Biochemist: The target is a DinB family protein from Bacillaceae, possibly just one domain of it: MNLLLLHHLETVRSITLKVLSSVTEQESLVTPDGFSNNIFWNLGHIVYIQEKLVFELAGKKNQLPASYERLFTAETKPSQWKETPPTLIQLKEELMT

The starting design is a 63-residue minibinder: MSALIAYLRASLRILLPILRQAERIAPPRERERRRQIVAEALQELREAGFTDEELERLAREDQ

Computed backbone of the complex, before any changes:
Amino acid sequence: MNLLLLHHLETVRSITLKVLSSVTEQESLVTPDGFSNNIFWNLGHIVYIQEKLVFELAGKKNQLPASYERLFTAETKPSQWKETPPTLIQLKEELMT
Amino acid sequence: MSALIAYLRASLRILLPILRQAERIAPPRERERRRQIVAEALQELREAGFTDEELERLAREDQ
């Protein structure tokens, strides 16, 4: 395992969480002009990718609700959501695990 | 490329629009503070060894 790679991953995650601490849930759901997604979606996307990585590395079953695939995969965007997403707090907690 | 490297690239690719979106959505009373938080985040990335050219390239790949 490359210690420099792990340090970079932790740094990026730390910065991401720090920026997210300055944003309210309401703000995170705003899709600004020129974007097809928002901060909330991007956080959900990171959580989805992280879970797939853990699943692939550990050989374990995916533990995220099936709705995450419908909400946060690369082909999705907030304007197409047909179901209630999780809370921002839940997403932040899942990123930290 | 290993799964961890792919995850690092994806995380960076996602962090950059988060920074731009955070600044864009800031209400008037938070605009300067948010700008400072984003500037600090970019500086921390540079100090960690991510060059401005690498960050810009990843931002374009997100299009």

Where does it sit?

Structural biologist: Its first helix runs from target Leu5 and Leu53, past Val12 and Asn42, to the loop carrying Pro32 and Phe35. Its second helix lies beside target Ile15 and Val19. The structures are computed rather than measured, as is every verdict on whether a change strengthens, weakens or maintains binding.

Biochemist: The first design puts tyrosine in place of Arg34 and isoleucine in place of Leu45, in the binder's second helix. The arginine forms a salt bridge with target Glu27, and the leucine touches target Ile15. True or false: this binds about as well as the start?

Structural biologist: True, as predicted. Tyr34 hydrogen-bonds to target Glu27, perhaps standing in for the salt bridge, while Ile45 only grazes target Ile15. The start remains the running best.

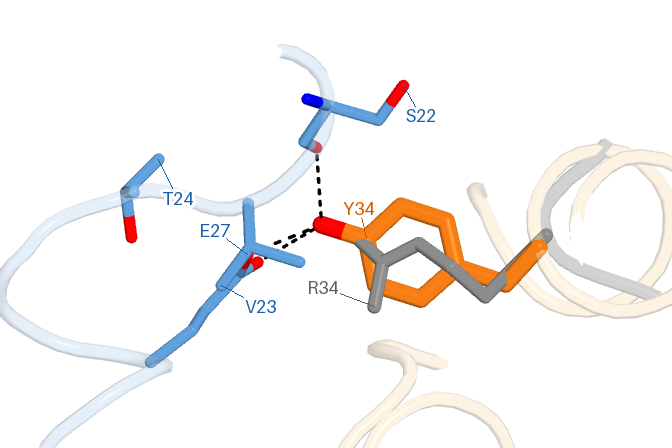
Tyrosine in place of Arg34 near target Ser22 and Glu27, with the old side chain gray, the new one orange and target residues blue. Only one of the repeated predictions is pictured each time, with dashes for its possible hydrogen bonds; some don't hold up in repeat predictions, and the text doesn't count them.

Biochemist: Take leucine in place of Gln21, which hydrogen-bonds to target Asn37, Ile39 and Asn42, and histidine in place of Phe50, a loop residue against target His8 and Val12. How do you rate that?

Structural biologist: Most likely neutral, by the prediction. Leu21 loses the hydrogen bonds but keeps the packing, and His50 hydrogen-bonds to target His8. Fit may matter more than polarity at 21.

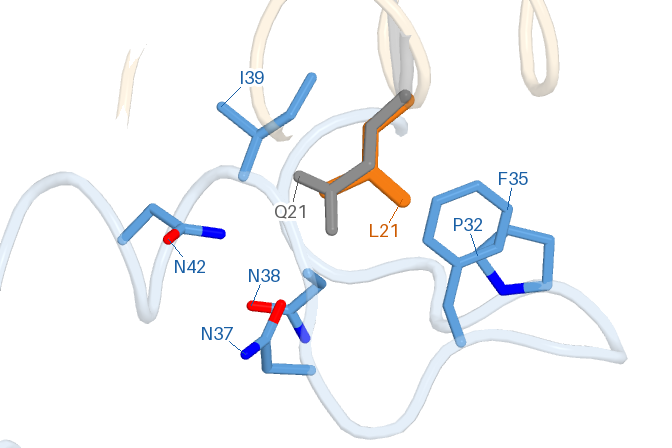
Leucine in place of Gln21, with target Pro32, Phe35 and Ile39.

Biochemist: In the first helix, threonine in place of Ile14 and glutamine in place of Pro17. The isoleucine touches target Asn42, His45 and Ile46; the proline hardly reaches the target. Helps, hurts or neutral?

Structural biologist: It is predicted to help, and becomes the running best. Contacts don't explain it: Thr14 keeps only target Asn42, and Gln17 adds little. Removing a mid-helix proline may steady the backbone.

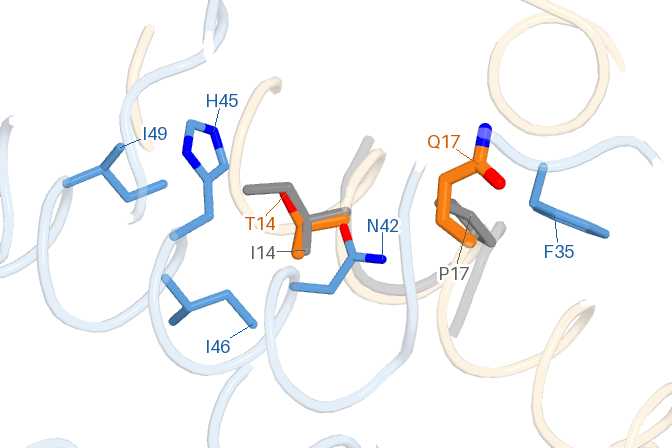
Threonine in place of Ile14 and glutamine in place of Pro17, near target Phe35, Asn42 and Ile46.

Biochemist: Ser11 skims target Val12 and Ile49, and Arg24 hydrogen-bonds to the backbone of target Asp33. What would arginine in place of Ser11 and lysine in place of Arg24 do?

Structural biologist: Little, in the model. Arg11 reaches target Ile46, and Lys24 keeps the hydrogen bond, so either basic side chain seems to serve at 24.

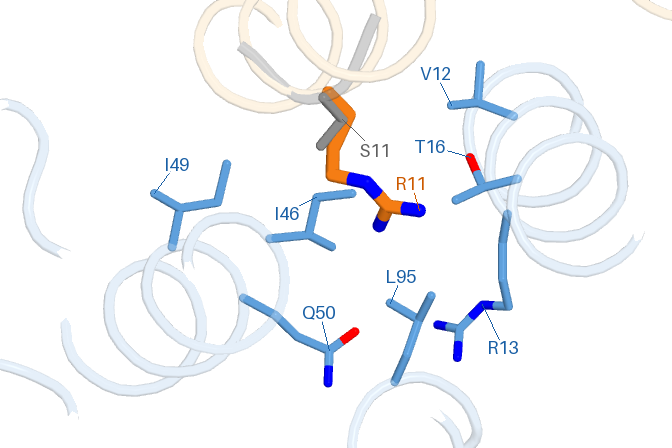
Arginine in place of Ser11, with target Val12, Ile46 and Ile49.

Biochemist: Leu12 now only brushes target Val12, and Ile37 rests on target Val19. Is binding lower or higher with phenylalanine in place of Leu12 and valine in place of Ile37?

Structural biologist: Neither; predicted binding is essentially unchanged. The ring finds nothing new, and Val37 still covers target Val19 while adding Ser22.

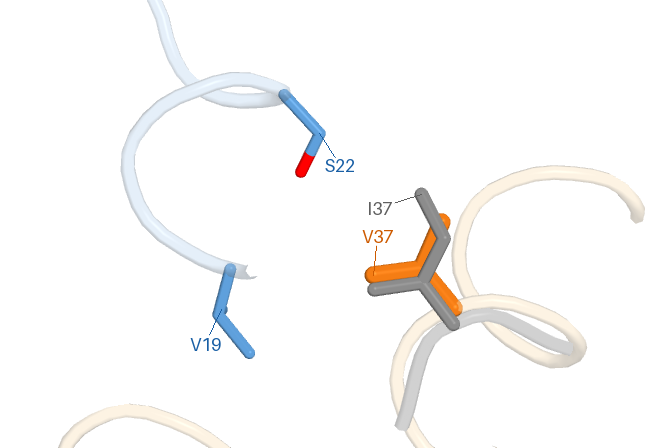
Valine in place of Ile37, beside target Val19 and Ser22.

Biochemist: Now glutamine in place of Arg34, lysine in place of Leu45 and tyrosine in place of Phe50, whose partners include target Glu27, Ile15 and His8, respectively. I claim this matches the running best.

Structural biologist: False; predicted binding is far worse. Gln34 loses the salt bridge, Lys45 leaves target Ile15 for Glu10 and Thr11, and Tyr50 makes no lasting contact. Lost hydrophobic packing is a plausible cause, though no change is isolated.

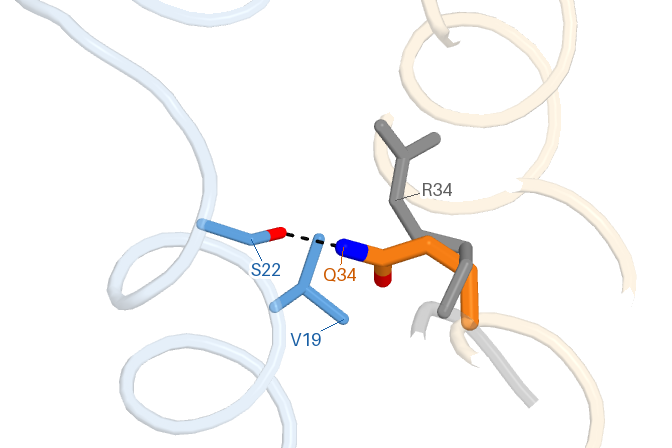
Glutamine in place of Arg34 near target Val19 and Ser22, with the old binder overlaid on the new pose.

Biochemist: Rate isoleucine in place of Arg20, asparagine in place of Gln21 and glutamine in place of Ala22. The first two originals touch target Phe35, and the alanine lies close to target Ile39.

Structural biologist: Computed as neutral. Ile20 keeps target Phe35, and Gln22 makes only glancing contact. Asn21 retains target Pro32 and Ile39 without the hydrogen bonds, which again look dispensable.

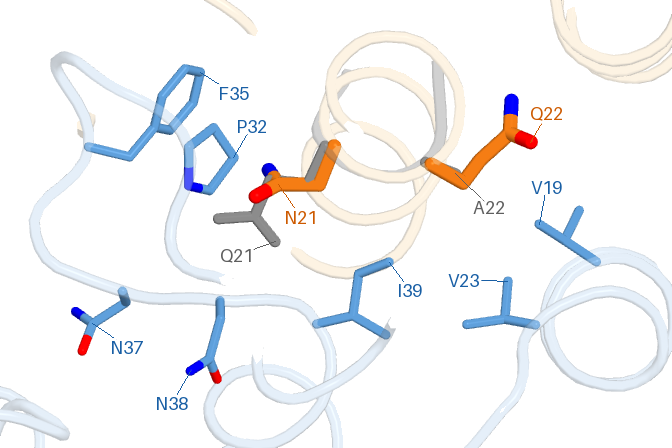
Asparagine in place of Gln21 and glutamine in place of Ala22, near target Val23, Pro32 and Ile39.

Biochemist: Tyr7 meets target Ile49 and Leu53, Thr14 meets target Asn42, and Arg20 target Phe35. Do phenylalanine in place of Tyr7, isoleucine in place of Thr14 and lysine in place of Arg20 help or hurt?

Structural biologist: The prediction is neutral. Phe7 sits among target Leu9, Ile49, Gln50 and Leu53, so the hydroxyl seems optional, and Lys20 keeps its partner. Ile14 regains its old contacts at no apparent cost, hinting that the earlier gain comes from replacing Pro17.

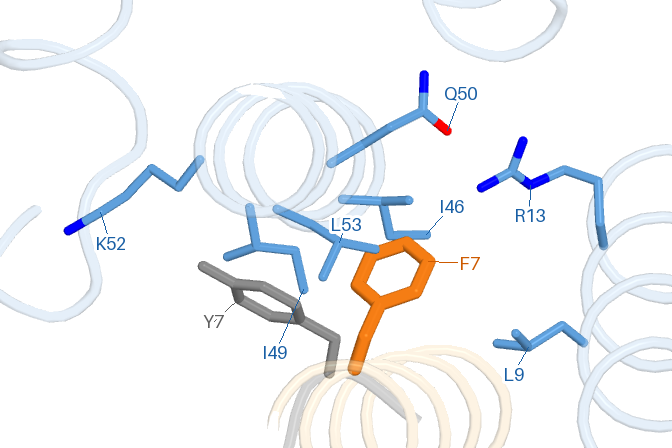
Phenylalanine in place of Tyr7, with target Leu9, Ile49, Gln50 and Leu53.

Biochemist: How would leucine in place of both Ala3 and Ile5 alter the interaction? They touch target Glu56 and Leu5, respectively.

Structural biologist: It isn't expected to. Binder Leu3 picks up target Leu53 while position 5 loosens its contact, perhaps an even trade.

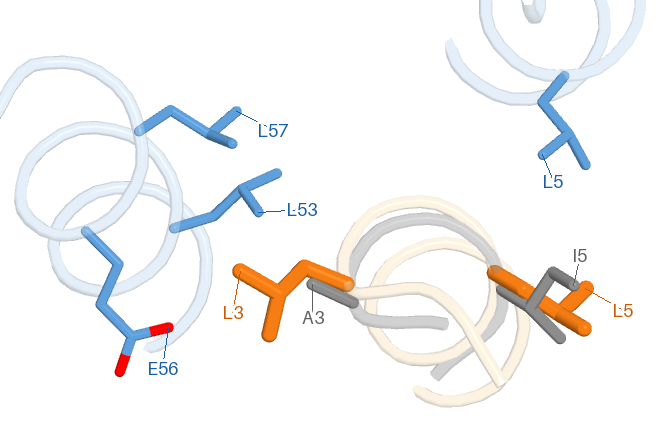
Leucine in place of Ala3 and Ile5, near target Leu5, Leu53 and Glu56.

Biochemist: Consider tryptophan in place of both Gln17, which skims target Phe35 and Asn42, and Gln21, which nestles against that phenylalanine's loop. Lower or higher?

Structural biologist: Lower, by the prediction. Trp17 makes broad contact, but Trp21 gives up the glutamine's hydrogen bonds and reaches toward target Val23 and Ser28. The rings may be too bulky here.

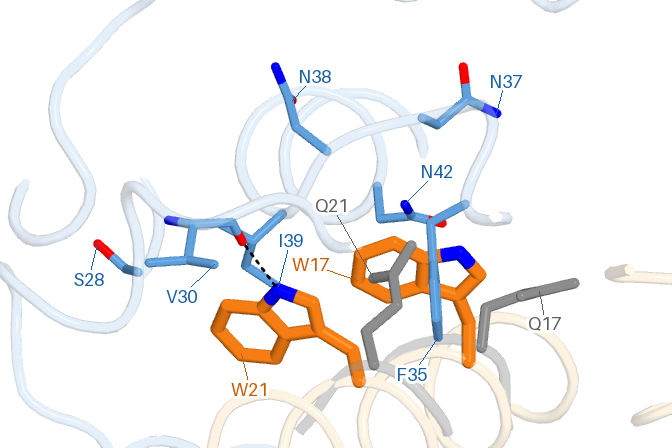
Tryptophan in place of Gln17 and Gln21, with target Val30, Phe35, Ile39 and Asn42.

Biochemist: Arginine in place of the lightly engaged Ser11 again, now with isoleucine in place of Leu15, which contacts target Val12, Ile15 and Thr16. True or false: about equal to the running best?

Structural biologist: True, in the model. The isoleucine keeps the same partners. Arg11 adds packing and a hydrogen bond to target Thr16, so extra contacts evidently need not bring a gain.

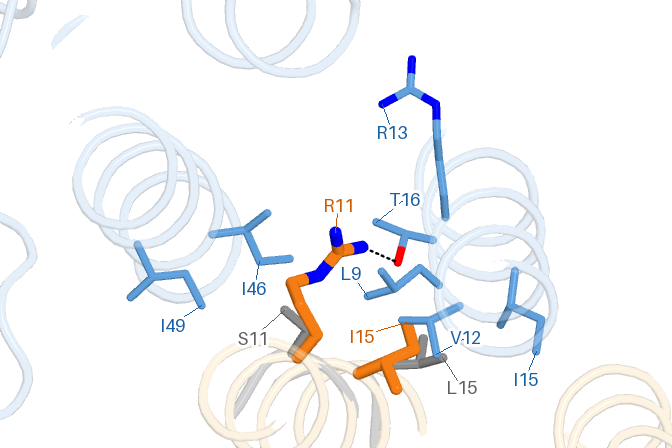
Arginine in place of Ser11 and isoleucine in place of Leu15, near target Val12, Thr16 and Ile46.

Biochemist: Binder Leu4 touches target Leu5 and Leu53, and Ile18 touches target Ile39 and Asn42. How do you rate methionine in place of each?

Structural biologist: Beneficial, as computed, and this is the new running best. Met4 contacts target Met1, Leu53 and Leu57, while Met18 extends to target Thr16 and Leu20. Binder Gln17 also hydrogen-bonds to target Asn37. Long, flexible side chains probably fill these hydrophobic patches better, though either change could be responsible.

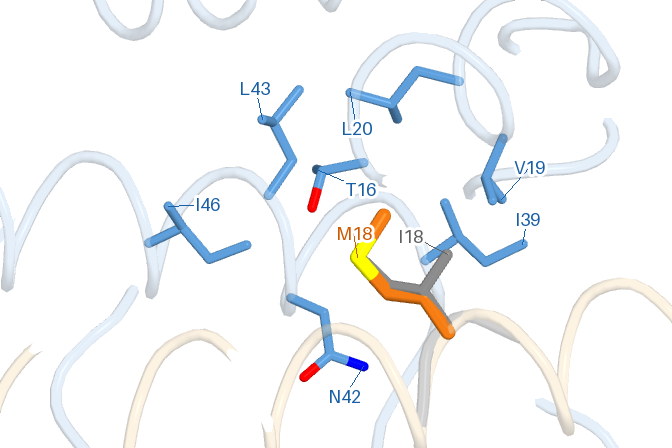
Methionine in place of Ile18, among target Thr16, Leu20, Ile39 and Asn42.

Biochemist: Leucine in place of Ile5, next to target Leu5, and glutamate in place of Tyr7, which lies on target Leu9, Ile49, Gln50 and Leu53. Helps, hurts or neutral?

Structural biologist: It is predicted to hurt. Glu7 gains a salt bridge with target Lys52 but keeps only Leu53 of the ring's partners. The leucine, again only loosely in contact, was tolerated earlier, so losing the ring is the likelier cause.

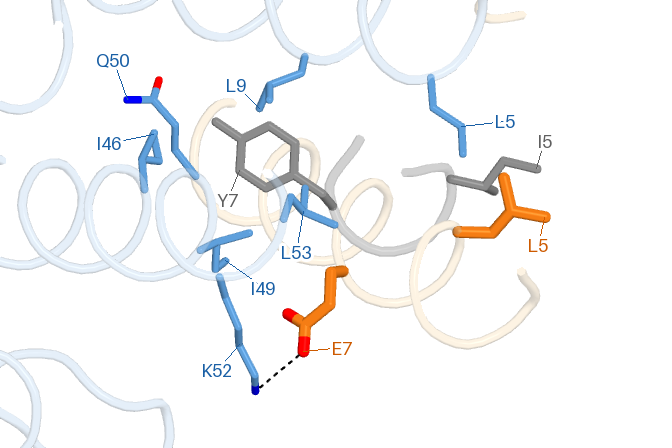
Glutamate in place of Tyr7 and leucine in place of Ile5, near target Leu5, Ile49, Lys52 and Leu53.

Biochemist: Gln17 and Gln21 now both hydrogen-bond to target Asn37 and Asn42. What would leucine in place of Gln17 and tyrosine in place of Gln21 do?

Structural biologist: They would greatly weaken modelled binding. Leu17 nearly loses touch, and Tyr21 stays against the loop, hydrogen-bonding only to target Asn37. Bulk at 21 and lost bonds at 17 could both contribute.

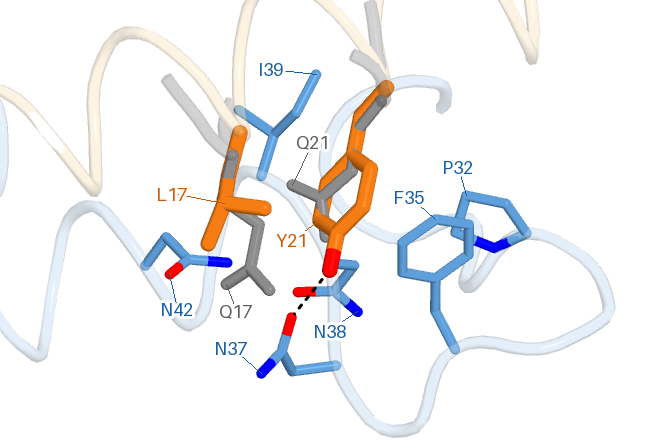
Leucine in place of Gln17 and tyrosine in place of Gln21, with target Phe35, Asn37 and Asn42.

Biochemist: Asparagine in place of Gln21 at that loop, plus proline in place of Ala48, whose backbone hydrogen-bonds to target His8. Does binding fall or rise?

Structural biologist: Predicted binding falls sharply, and the binder takes a different pose. Asn21 only brushes the loop, and Pro48 has no stable contact. Asparagine was tolerated before, so I suspect the proline, which may distort the second helix's end.

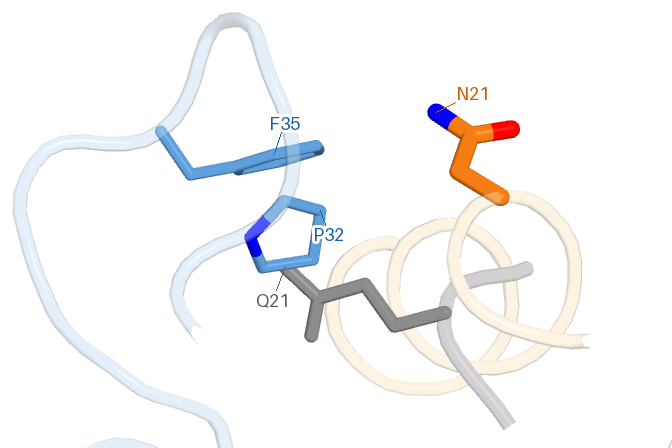
Asparagine in place of Gln21 near target Pro32 and Phe35, with the old binder overlaid on the new pose.

Biochemist: Methionine in place of Leu8, which touches target Leu5, His8 and Leu9, and arginine in place of the loop-bound Gln21. I claim no real difference.

Structural biologist: False; it is computed to bind far worse, in a shifted pose. Met8 moves toward target Ile49 and Leu53, which binder Tyr7 partly vacates. Arg21 contacts just target Pro32 and Asp33. Either longer side chain could be displacing the helix.

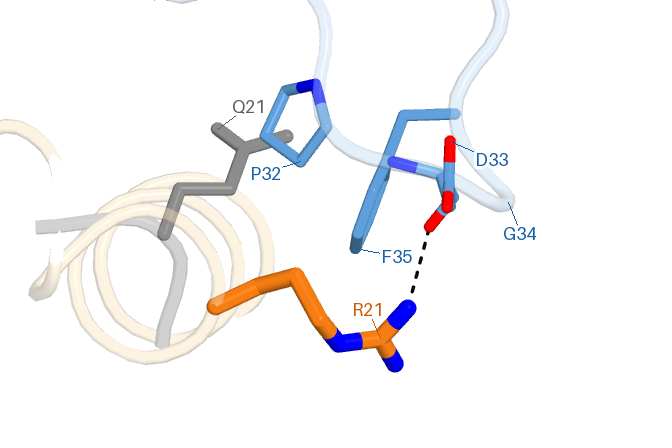
Arginine in place of Gln21 near target Pro32, Asp33 and Phe35, with the old binder overlaid on the new pose.

Biochemist: Rate serine in place of Ala10, tyrosine in place of Ala41 and lysine in place of Glu44. The alanines graze target Ile49 and Ile15, respectively, and the glutamate forms a salt bridge with target Lys18.

Structural biologist: Beneficial, by the prediction, so all three enter the running best. Tyr41 spreads over target Ile15, Lys18 and Val19, while Ser10 and Lys44 make little contact. The ring's packing plausibly outweighs the lost salt bridge, but it isn't tested alone.

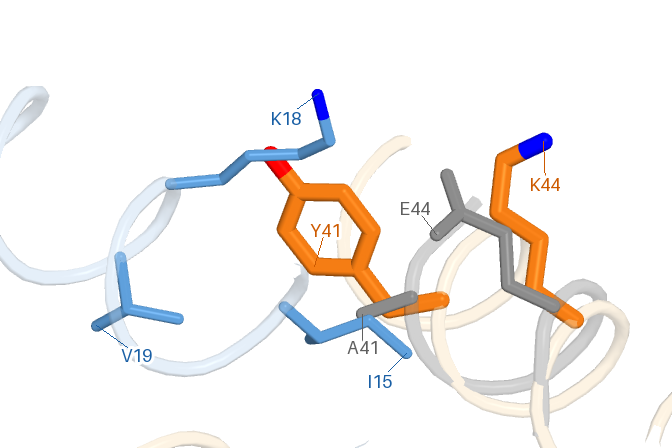
Tyrosine in place of Ala41 and lysine in place of Glu44, with target Ile15, Lys18 and Val19.

Biochemist: Met18 reaches target Leu20 and Ile39, Leu19 skims target Val19, and Leu45 touches target Ile15. Do aspartate in place of Met18, methionine in place of Leu19 and glutamine in place of Leu45 help or hurt?

Structural biologist: They hurt greatly in the model, and the pose shifts. Asp18 hydrogen-bonds to target Asn42 but abandons Leu20 and Ile39. Met19 finds target Ile15, and Gln45 turns to target His7. Polar groups probably suit these greasy patches poorly.

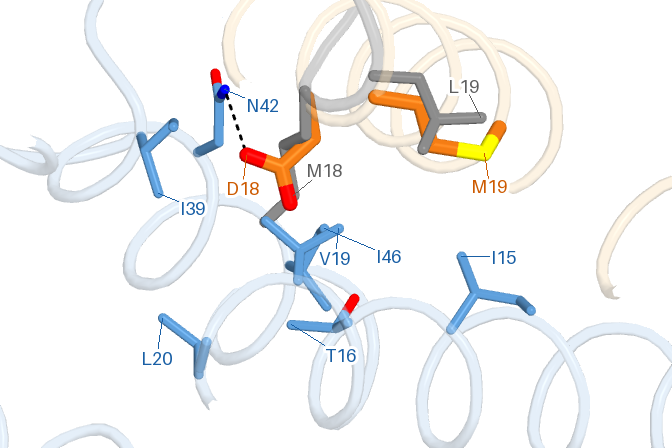
Aspartate in place of Met18 and methionine in place of Leu19, near target Ile15, Leu20, Ile39 and Asn42.

Biochemist: Which design is best overall?

Structural biologist: The one carrying Met4, Ser10, Thr14, Gln17, Met18, Tyr41 and Lys44. Its modelled interface is confident, and it is predicted to bind far better than the start: MSAMIAYLRSSLRTLLQMLRQAERIAPPRERERRRQIVAEYLQKLREAGFTDEELERLAREDQ

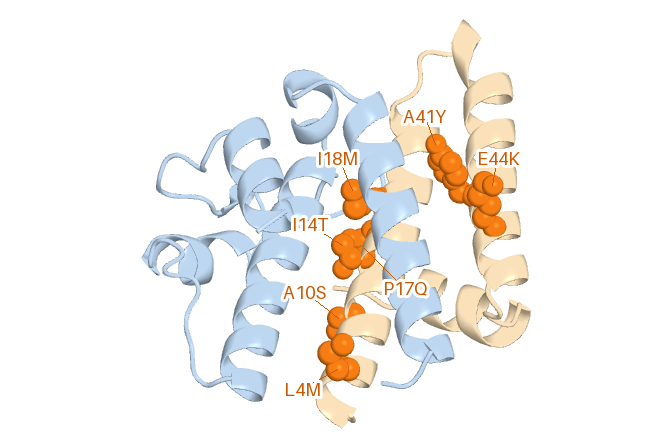
The final complex, with the target pale blue, the binder pale orange and side chains that differ from the start as orange spheres.

Biochemist: So what does this target want?

Structural biologist: The predictions favor hydrophobic side chains along the binder's first helix: methionine at 4 and 18, an aromatic ring at 7, leucine at 8, and leucine or isoleucine at 15. At the target's loop they favor glutamine at 17 and a modest side chain, such as glutamine, at 21. Farther along the binder, they favor tyrosine at 41 and leucine or isoleucine at 45 near target Ile15, with Ala48 and Phe50 beside target His8.

They disfavor acids at 7 or 18, polar residues at 45, large rings or arginine at 21, and proline at 17 or 48. Those changes all come in combinations, so each individual preference remains an inference.